Scientist: The target is dihydrodipicolinate reductase from Rhodobacterales: MSRLFKTLSLSAAVFGLLATSALAEGFQRVEDEANFVKLVKDRDLKRFGIRLQVSDSGQIVGRAFGQDVTGKWDWQNGFFCRDLYLSGKALDPDNCQLVEVRGNTVRFTSDMGRGDSAALRIE

The starting design is a 69-residue minibinder: MDVEILIKFLIEKYKDYGEDEVEKIFDEAFKEIKLSLKPLNIPFSEEEEAKMYKELKEALREFYKKKSA

Backbone model:
Amino acid sequence: MSRLFKTLSLSAAVFGLLATSALAEGFQRVEDEANFVKLVKDRDLKRFGIRLQVSDSGQIVGRAFGQDVTGKWDWQNGFFCRDLYLSGKALDPDNCQLVEVRGNTVRFTSDMGRGDSAALRIE
Amino acid sequence: MDVEILIKFLIEKYKDYGEDEVEKIFDEAFKEIKLSLKPLNIPFSEEEEAKMYKELKEALREFYKKKSA
Repeated sequence: MSRLFKTLSLSAAVFGLLATSALAEGFQRVEDEANFVKLVKDRDLKRFGIRLQVSDSGQIVGRAFGQDVTGKWDWQNGFFCRDLYLSGKALDPDNCQLVEVRGNTVRFTSDMGRGDSAALRIE
Repeated sequence: MDVEILIKFLIEKYKDYGEDEVEKIFDEAFKEIKLSLKPLNIPFSEEEEAKMYKELKEALREFYKKKSA
């Protein structure tokens, strides 16, 4: 193997492997409201202590740690914007969240992707 | 979030587990509680976190003492 060939092959191989791995294992953004609705309609979104349903009518219902969850949502500029209530008490009103999916897992990231993330299983 | 809500939840979730099993998984369960509070945007200080940890752990231990008595 020539010195030139070895140098070029190493750089190209490393770059290509990193790109391929990221696409195969990563979350992908859900930018379109219709695709979001297809993903969650008539299914439960679950994680430890939480079960939610997000309807196509703009409603959120469920339970968190044995307490009733209610809320409303709409899709704004590629973000999931929602108001939540826990046992009737307002939580973080009007938070717009980045939505991403990987297989049967949806991830919501607060503050349009700048805040904390939580992943819920779609069932 | 009132710690008593979380206590009731954990007792109901783990009531059919063995005490030694719950003791092994408690730190992971507490981590999951903290992660589940994030999508609800329920903030808690380091002091509140320590209080939640201690009170949840003590409540589970008391449950198993009563159950085995």

How does it sit?

Colleague: Its first two helices meet two target loop residues, Phe48 and Phe65, with binder Phe9 and Ile33 touching both. Along helix 2, Glu32 forms a salt bridge with target Arg47, Ser36 hydrogen-bonds to that arginine and the target Phe48 backbone, and Pro39 and Leu40 rest on the target's strands. These structures are modeled, so every effect on binding is a prediction, not a measurement.

Scientist: What comes of giving the binder isoleucine in place of Ala29 and glutamine in place of Leu35?

Colleague: The pair is expected to help, and this design becomes the incumbent, the base for further swaps. Both helix 2 positions remain marginal: residue 29 grazes target Phe48, while residue 35 still brushes target Arg47 but leaves Ala118. Binder Leu40 gains contact with target Phe65, so packing may improve indirectly.

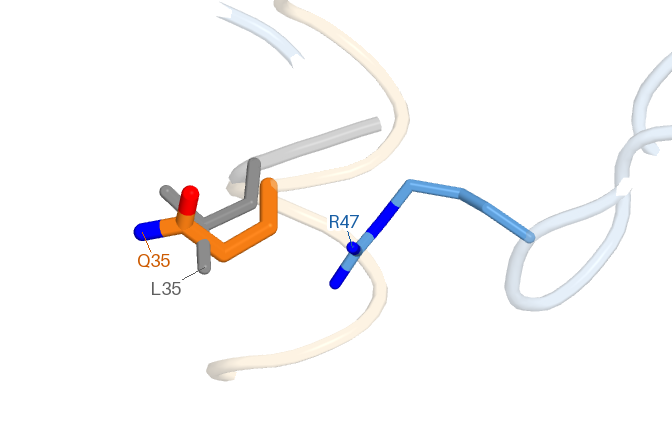
Glutamine (orange) in place of Leu35 (gray), with target Arg47 (blue). Throughout, dashed lines are the polar contacts of just the one model drawn; the discussion ignores those that don't recur across predictions.

Scientist: How about tryptophan in place of Phe9 and tyrosine in place of Gln35?

Colleague: That design is less likely to bind, by the model. Tryptophan keeps the same target partners, Phe48, Gly49 and Phe65, and tyrosine leans on target Arg47. Helix 1 gains contacts, but binder Leu40 loses target Ala64 and Phe65. Perhaps the larger rings shift the binder at helix 2's expense.

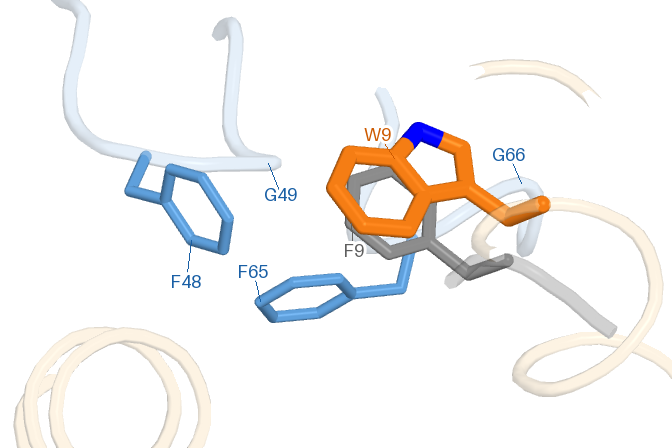
Tryptophan in place of Phe9, with target Phe48, Gly49, Phe65 and Gly66.

Scientist: And valine in place of Ile33, with alanine in place of Lys38?

Colleague: This round is expected to hurt. Ile33 spans target Phe48 and Phe65, whereas valine, a carbon shorter, reaches only Phe48. Position 38 skims target Ser117 and Ala118 either way, so lost hydrophobic reach is a plausible cause.

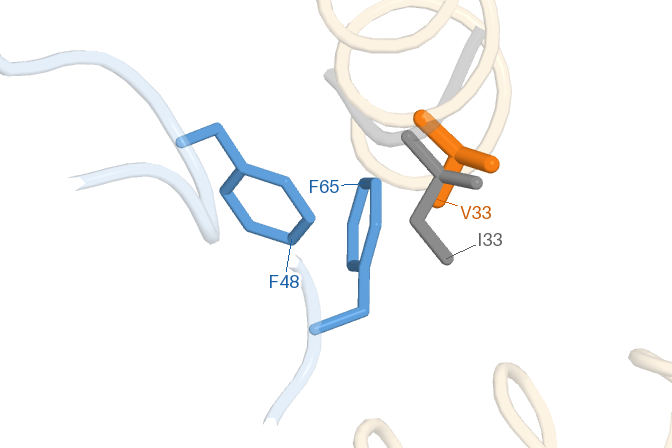
Valine in place of Ile33, with target Phe48 and Phe65.

Scientist: In helix 1, what about threonine in place of Ile5 and phenylalanine in place of Leu10?

Colleague: By the model, binding is far less likely. Threonine still meets target Gln67, though it offers less nonpolar surface. Position 10 loses its light touch on target Phe48, and binder Leu40 comes away from target Phe65. These modest changes don't fully explain the drop.

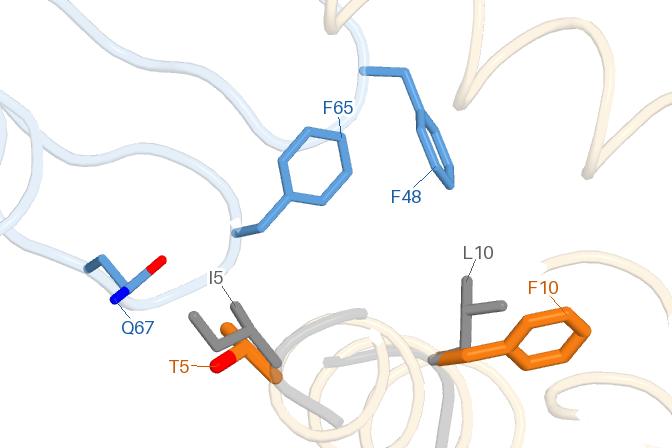
Threonine in place of Ile5 and phenylalanine in place of Leu10, with target Phe48, Phe65 and Gln67.

Scientist: Suppose it has glutamate in place of Ile29 and valine in place of Ile33?

Colleague: That is expected to hurt badly. Valine again misses target Phe65, and glutamate only grazes target Phe48, as isoleucine does. The other round with Val33 costs less, which suggests that a charge is unwelcome beside this aromatic patch.

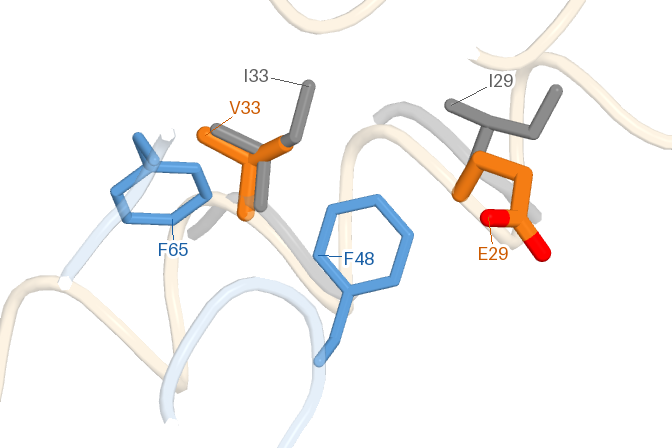
Valine in place of Ile33 and glutamate in place of Ile29, with target Phe48 and Phe65.

Scientist: What does aspartate in place of both Gln35 and Ser36 do?

Colleague: The model makes binding much less likely. Position 35 stays peripheral. Asp36 gains a salt bridge with target Arg47 but lacks serine's hydrogen bond to the target Phe48 backbone, and binder Leu40 loses target Phe65. The salt bridge probably cannot repay the cost of stripping water from a carboxylate among hydrophobic side chains.

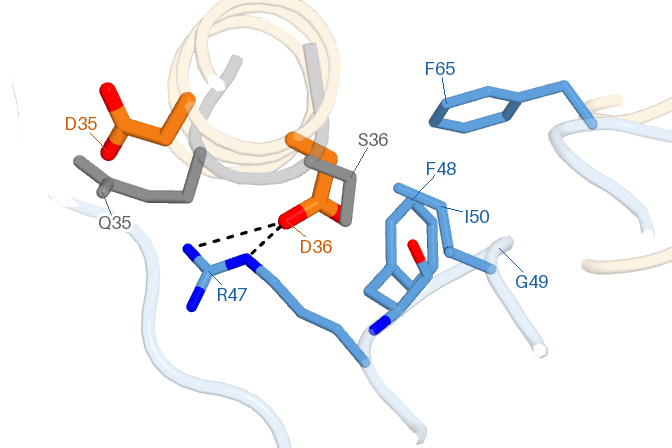
Aspartate in place of Ser36 and Gln35, with target Arg47, Phe48, Ile50 and Phe65.

Scientist: Take proline in place of Gln35 and glycine in place of Asn41. What happens?

Colleague: Together they are expected to hurt greatly. Proline sits closer against target Arg47, but it tends to disrupt helices. In the following loop, glycine gives up asparagine's hydrogen bond to target Asp92, and binder Ile42 loses target Leu91. Either swap could unsettle this stretch.

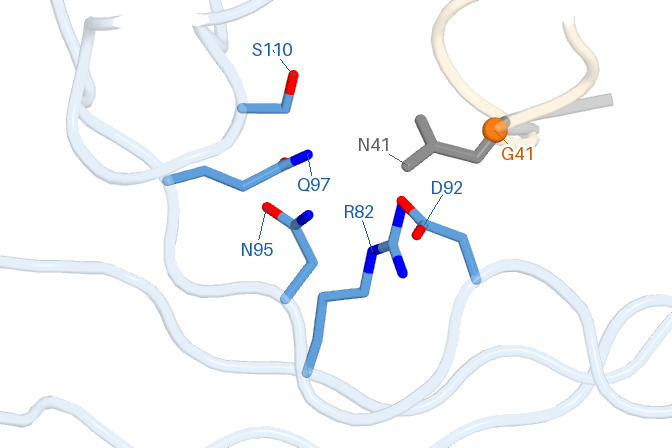
Glycine in place of Asn41, with target Arg82, Asp92 and Ser110.

Scientist: And methionine in place of Phe9, with arginine in place of Leu40?

Colleague: Far less likely to bind, by the model, which cannot place this binder reliably. In the incumbent, Phe9 lies against both target phenylalanines, and Leu40 against target Ile50, Ala64 and Phe65. Removing a ring and adding a charge presumably weakens those nonpolar contacts.

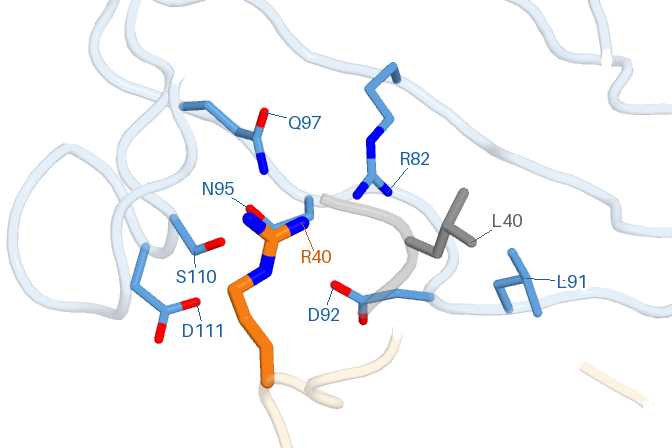
Arginine in place of Leu40, laid onto the earlier design's pose, with target Arg82, Leu91 and Asp92.

Scientist: What about lysine in place of Gln35 and aspartate in place of Ser36?

Colleague: This pair is expected to hurt severely, and there is no dependable arrangement to inspect. Asp36 fares poorly beside either an acidic or a basic neighbor, which points toward the loss of the small, neutral serine and its hydrogen bonds.

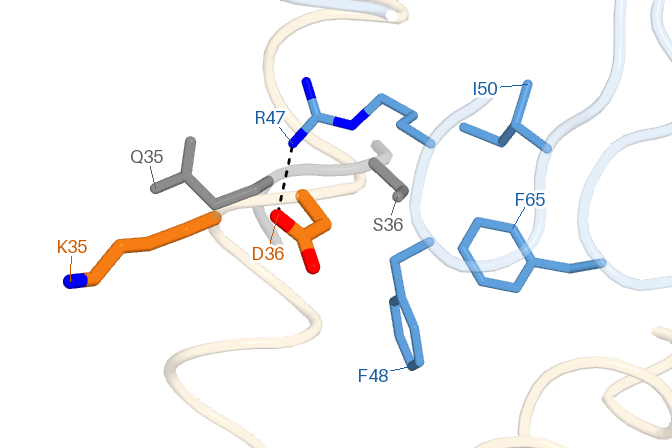
Aspartate in place of Ser36 and lysine in place of Gln35, with target Arg47, Phe48, Ile50 and Phe65.

Scientist: How does a round with isoleucine in place of Phe9 and phenylalanine in place of Leu40 go?

Colleague: Binding becomes much less likely, by the model. Both positions keep their partners, and Phe40 also reaches target Val69, Leu86 and Leu91. Among other shifts, however, binder Glu32 loses its salt bridge with target Arg47, and binder Ser36 leaves target Ile50. The added contacts may come at the price of displacing helix 2.

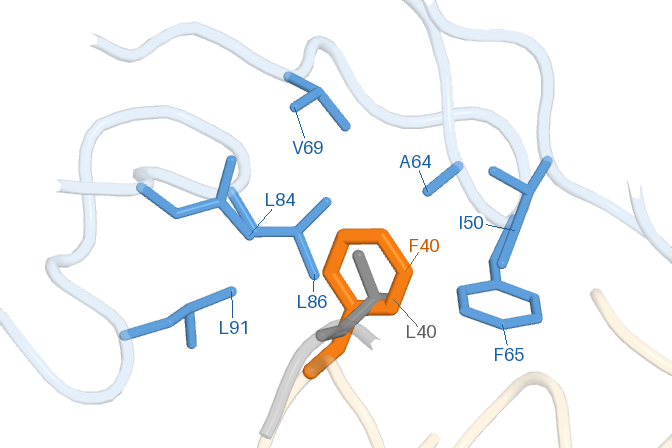
Phenylalanine in place of Leu40, with target Ile50, Ala64, Phe65, Val69, Leu86 and Leu91.

Scientist: And valine in place of Phe9, plus leucine in place of Ile29?

Colleague: They are expected to hurt a great deal. The binder's placement is too uncertain to read new contacts. Valine may be too short to cover target Phe48, Gly49 and Phe65 as the ring does, though leucine could also contribute.

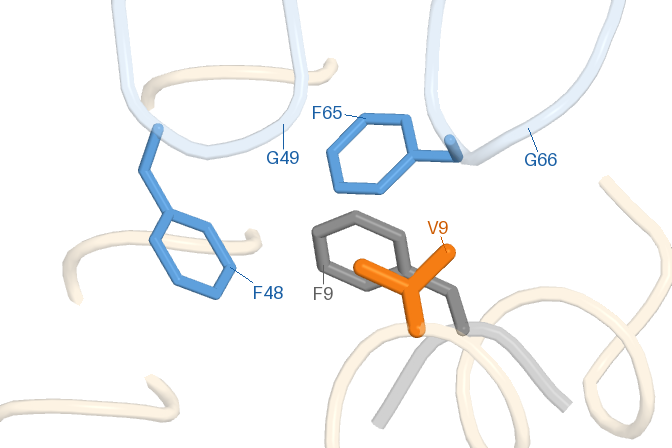
Valine in place of Phe9, with target Phe48, Gly49, Phe65 and Gly66.

Scientist: What follows from tryptophan in place of Glu32 and tyrosine in place of Ser36?

Colleague: By the model, the design is far less likely to bind, and no trustworthy complex emerges. Tryptophan cannot replace the salt bridge to target Arg47, and tyrosine probably crowds the space serine occupies against target Ile50 and Phe65.

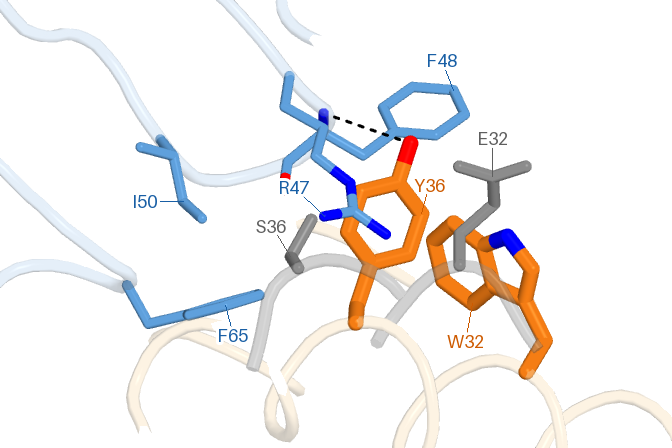
Tyrosine in place of Ser36 and tryptophan in place of Glu32, with target Arg47, Phe48, Ile50 and Phe65.

Scientist: How about isoleucine in place of Lys38 and arginine in place of Lys54?

Colleague: These are expected to help, and both join the incumbent. Where lysine only skims target Ser117 and Ala118, Ile38 settles against Ala118, whose methyl group suits a nonpolar partner. Position 54, in helix 3, has no lasting target contact either way. Isoleucine offers the more visible explanation, but the effects aren't separated.

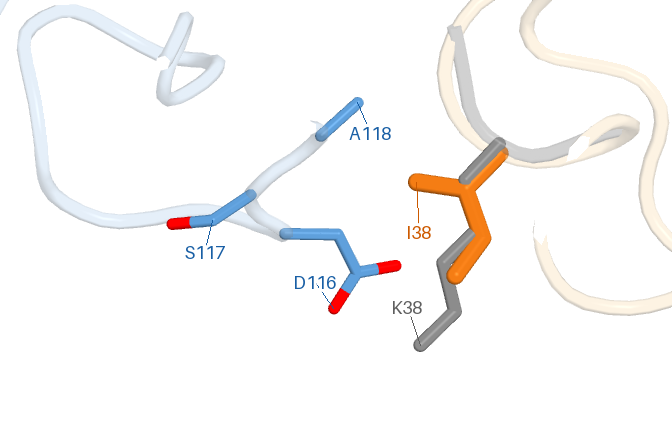
Isoleucine in place of Lys38, with target Asp116, Ser117 and Ala118.

Scientist: From there, what about tyrosine in place of Leu10 and glutamate in place of Ile29?

Colleague: That round is expected to hurt heavily. Tyrosine loses leucine's faint contact with target Phe48, residue 29 still just grazes that ring, and binder Ser36 no longer rests against target Arg47. Both designs with Glu29 do poorly, consistent with a preference for a nonpolar residue there.

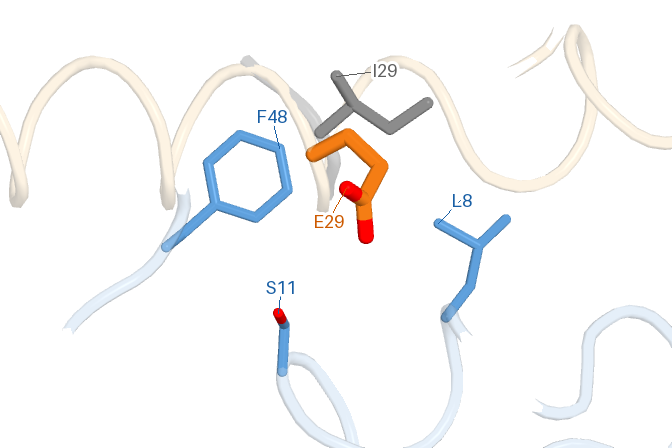
Glutamate in place of Ile29, with the old binder laid onto the new pose and target Leu8, Ser11 and Phe48 drawn.

Scientist: And aspartate in place of Leu40, with glycine in place of Pro43?

Colleague: The model finds binding far less likely and leaves the binder's position unresolved. Aspartate seems a poor substitute for leucine against target Ile50, Ala64 and Phe65. Pro43 hardly meets target Asp92, but glycine could loosen the binder's loop.

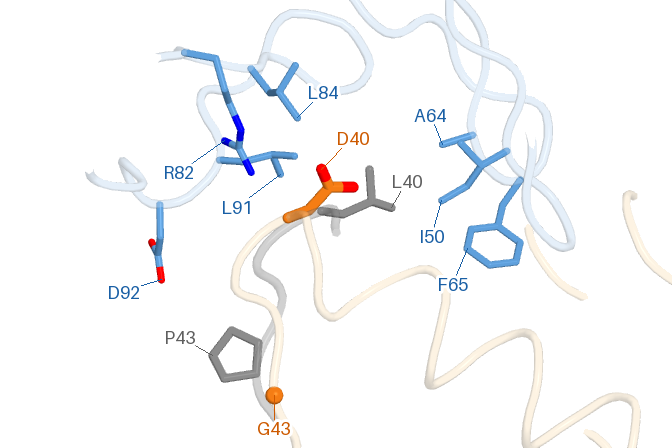
Aspartate in place of Leu40 and glycine in place of Pro43, laid onto the earlier design's pose, with target Ile50, Ala64, Phe65 and Asp92.

Scientist: What of tyrosine in place of Leu6 and serine in place of Ile33?

Colleague: The swaps are expected to hurt sharply. Both positions keep target Phe65, but Ser33 and binder Phe9 lose target Phe48, while binder Leu40 loses target Ala64 and Phe65. Despite gains elsewhere, the hydrophobic center appears to loosen.

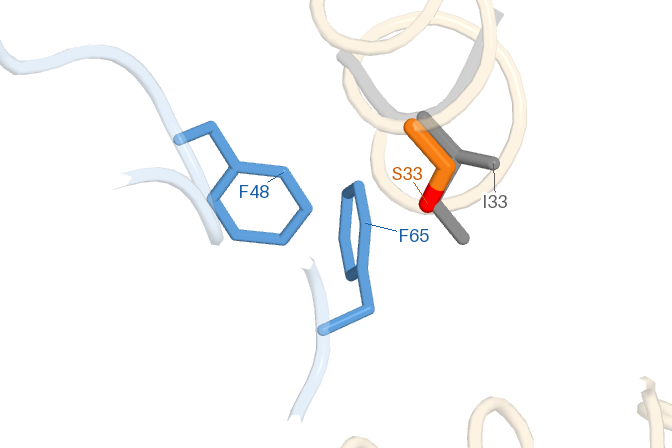
Serine in place of Ile33, with target Phe48 and Phe65.

Scientist: How about isoleucine in place of Pro39 and glutamine in place of Ala69?

Colleague: This design is more likely to bind, by the model, and becomes the incumbent. Ile39 keeps proline's contact with target Ala118 and its backbone hydrogen bond to target Arg82, while adding target Arg47, Ile50 and Leu120. Binder Ile29, Gln35 and Ile38 also gain packing, although Ile33 loses target Phe65. Residue 69, at the binder's tip, stays clear of the interface. Fuller coverage of the target's strands is the likely benefit, though neither swap appears alone.

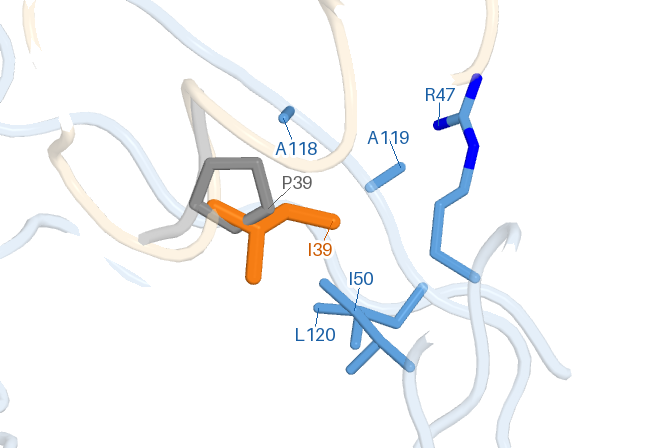
Isoleucine in place of Pro39, with target Arg47, Ile50, Ala118 and Leu120.

Scientist: Which design comes out best overall?

Colleague: That one, which by the model is far more likely to bind than the start. It carries Ile29, Gln35, Ile38, Ile39, Arg54 and Gln69: MDVEILIKFLIEKYKDYGEDEVEKIFDEIFKEIKQSLIILNIPFSEEEEAKMYRELKEALREFYKKKSQ

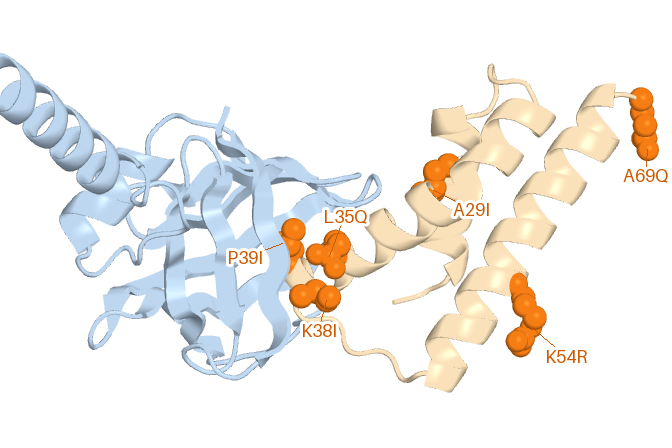
The final complex, with the target pale blue, the binder pale orange and side chains that differ from the start as orange spheres.

Scientist: So what does this target want from a binder?

Colleague: The predictions favor well-fitted hydrophobic coverage of two neighboring areas. Around target Phe48 and Phe65, that means the binder's aromatic Phe9, supported by aliphatic residues at 6, 10, 29 and 33. Over the strands bearing target Ile50, Ala64, Ala118 and Leu120, it means binder Ile38, Ile39 and Leu40. Between them, they favor an acidic binder residue 32 to pair with target Arg47, and a small, neutral serine at 36 to hydrogen-bond with the target Phe48 backbone.

They disfavor designs with charge at binder positions 29, 36 or 40, large rings at 36 or 40, shorter side chains at 33, replacements for Phe9, proline at 35, or glycine in the loop after helix 2. Because the swaps come in pairs, each single-position preference is an inference. Extra contacts alone are no guide, since several designs gain them and are still predicted to bind less well.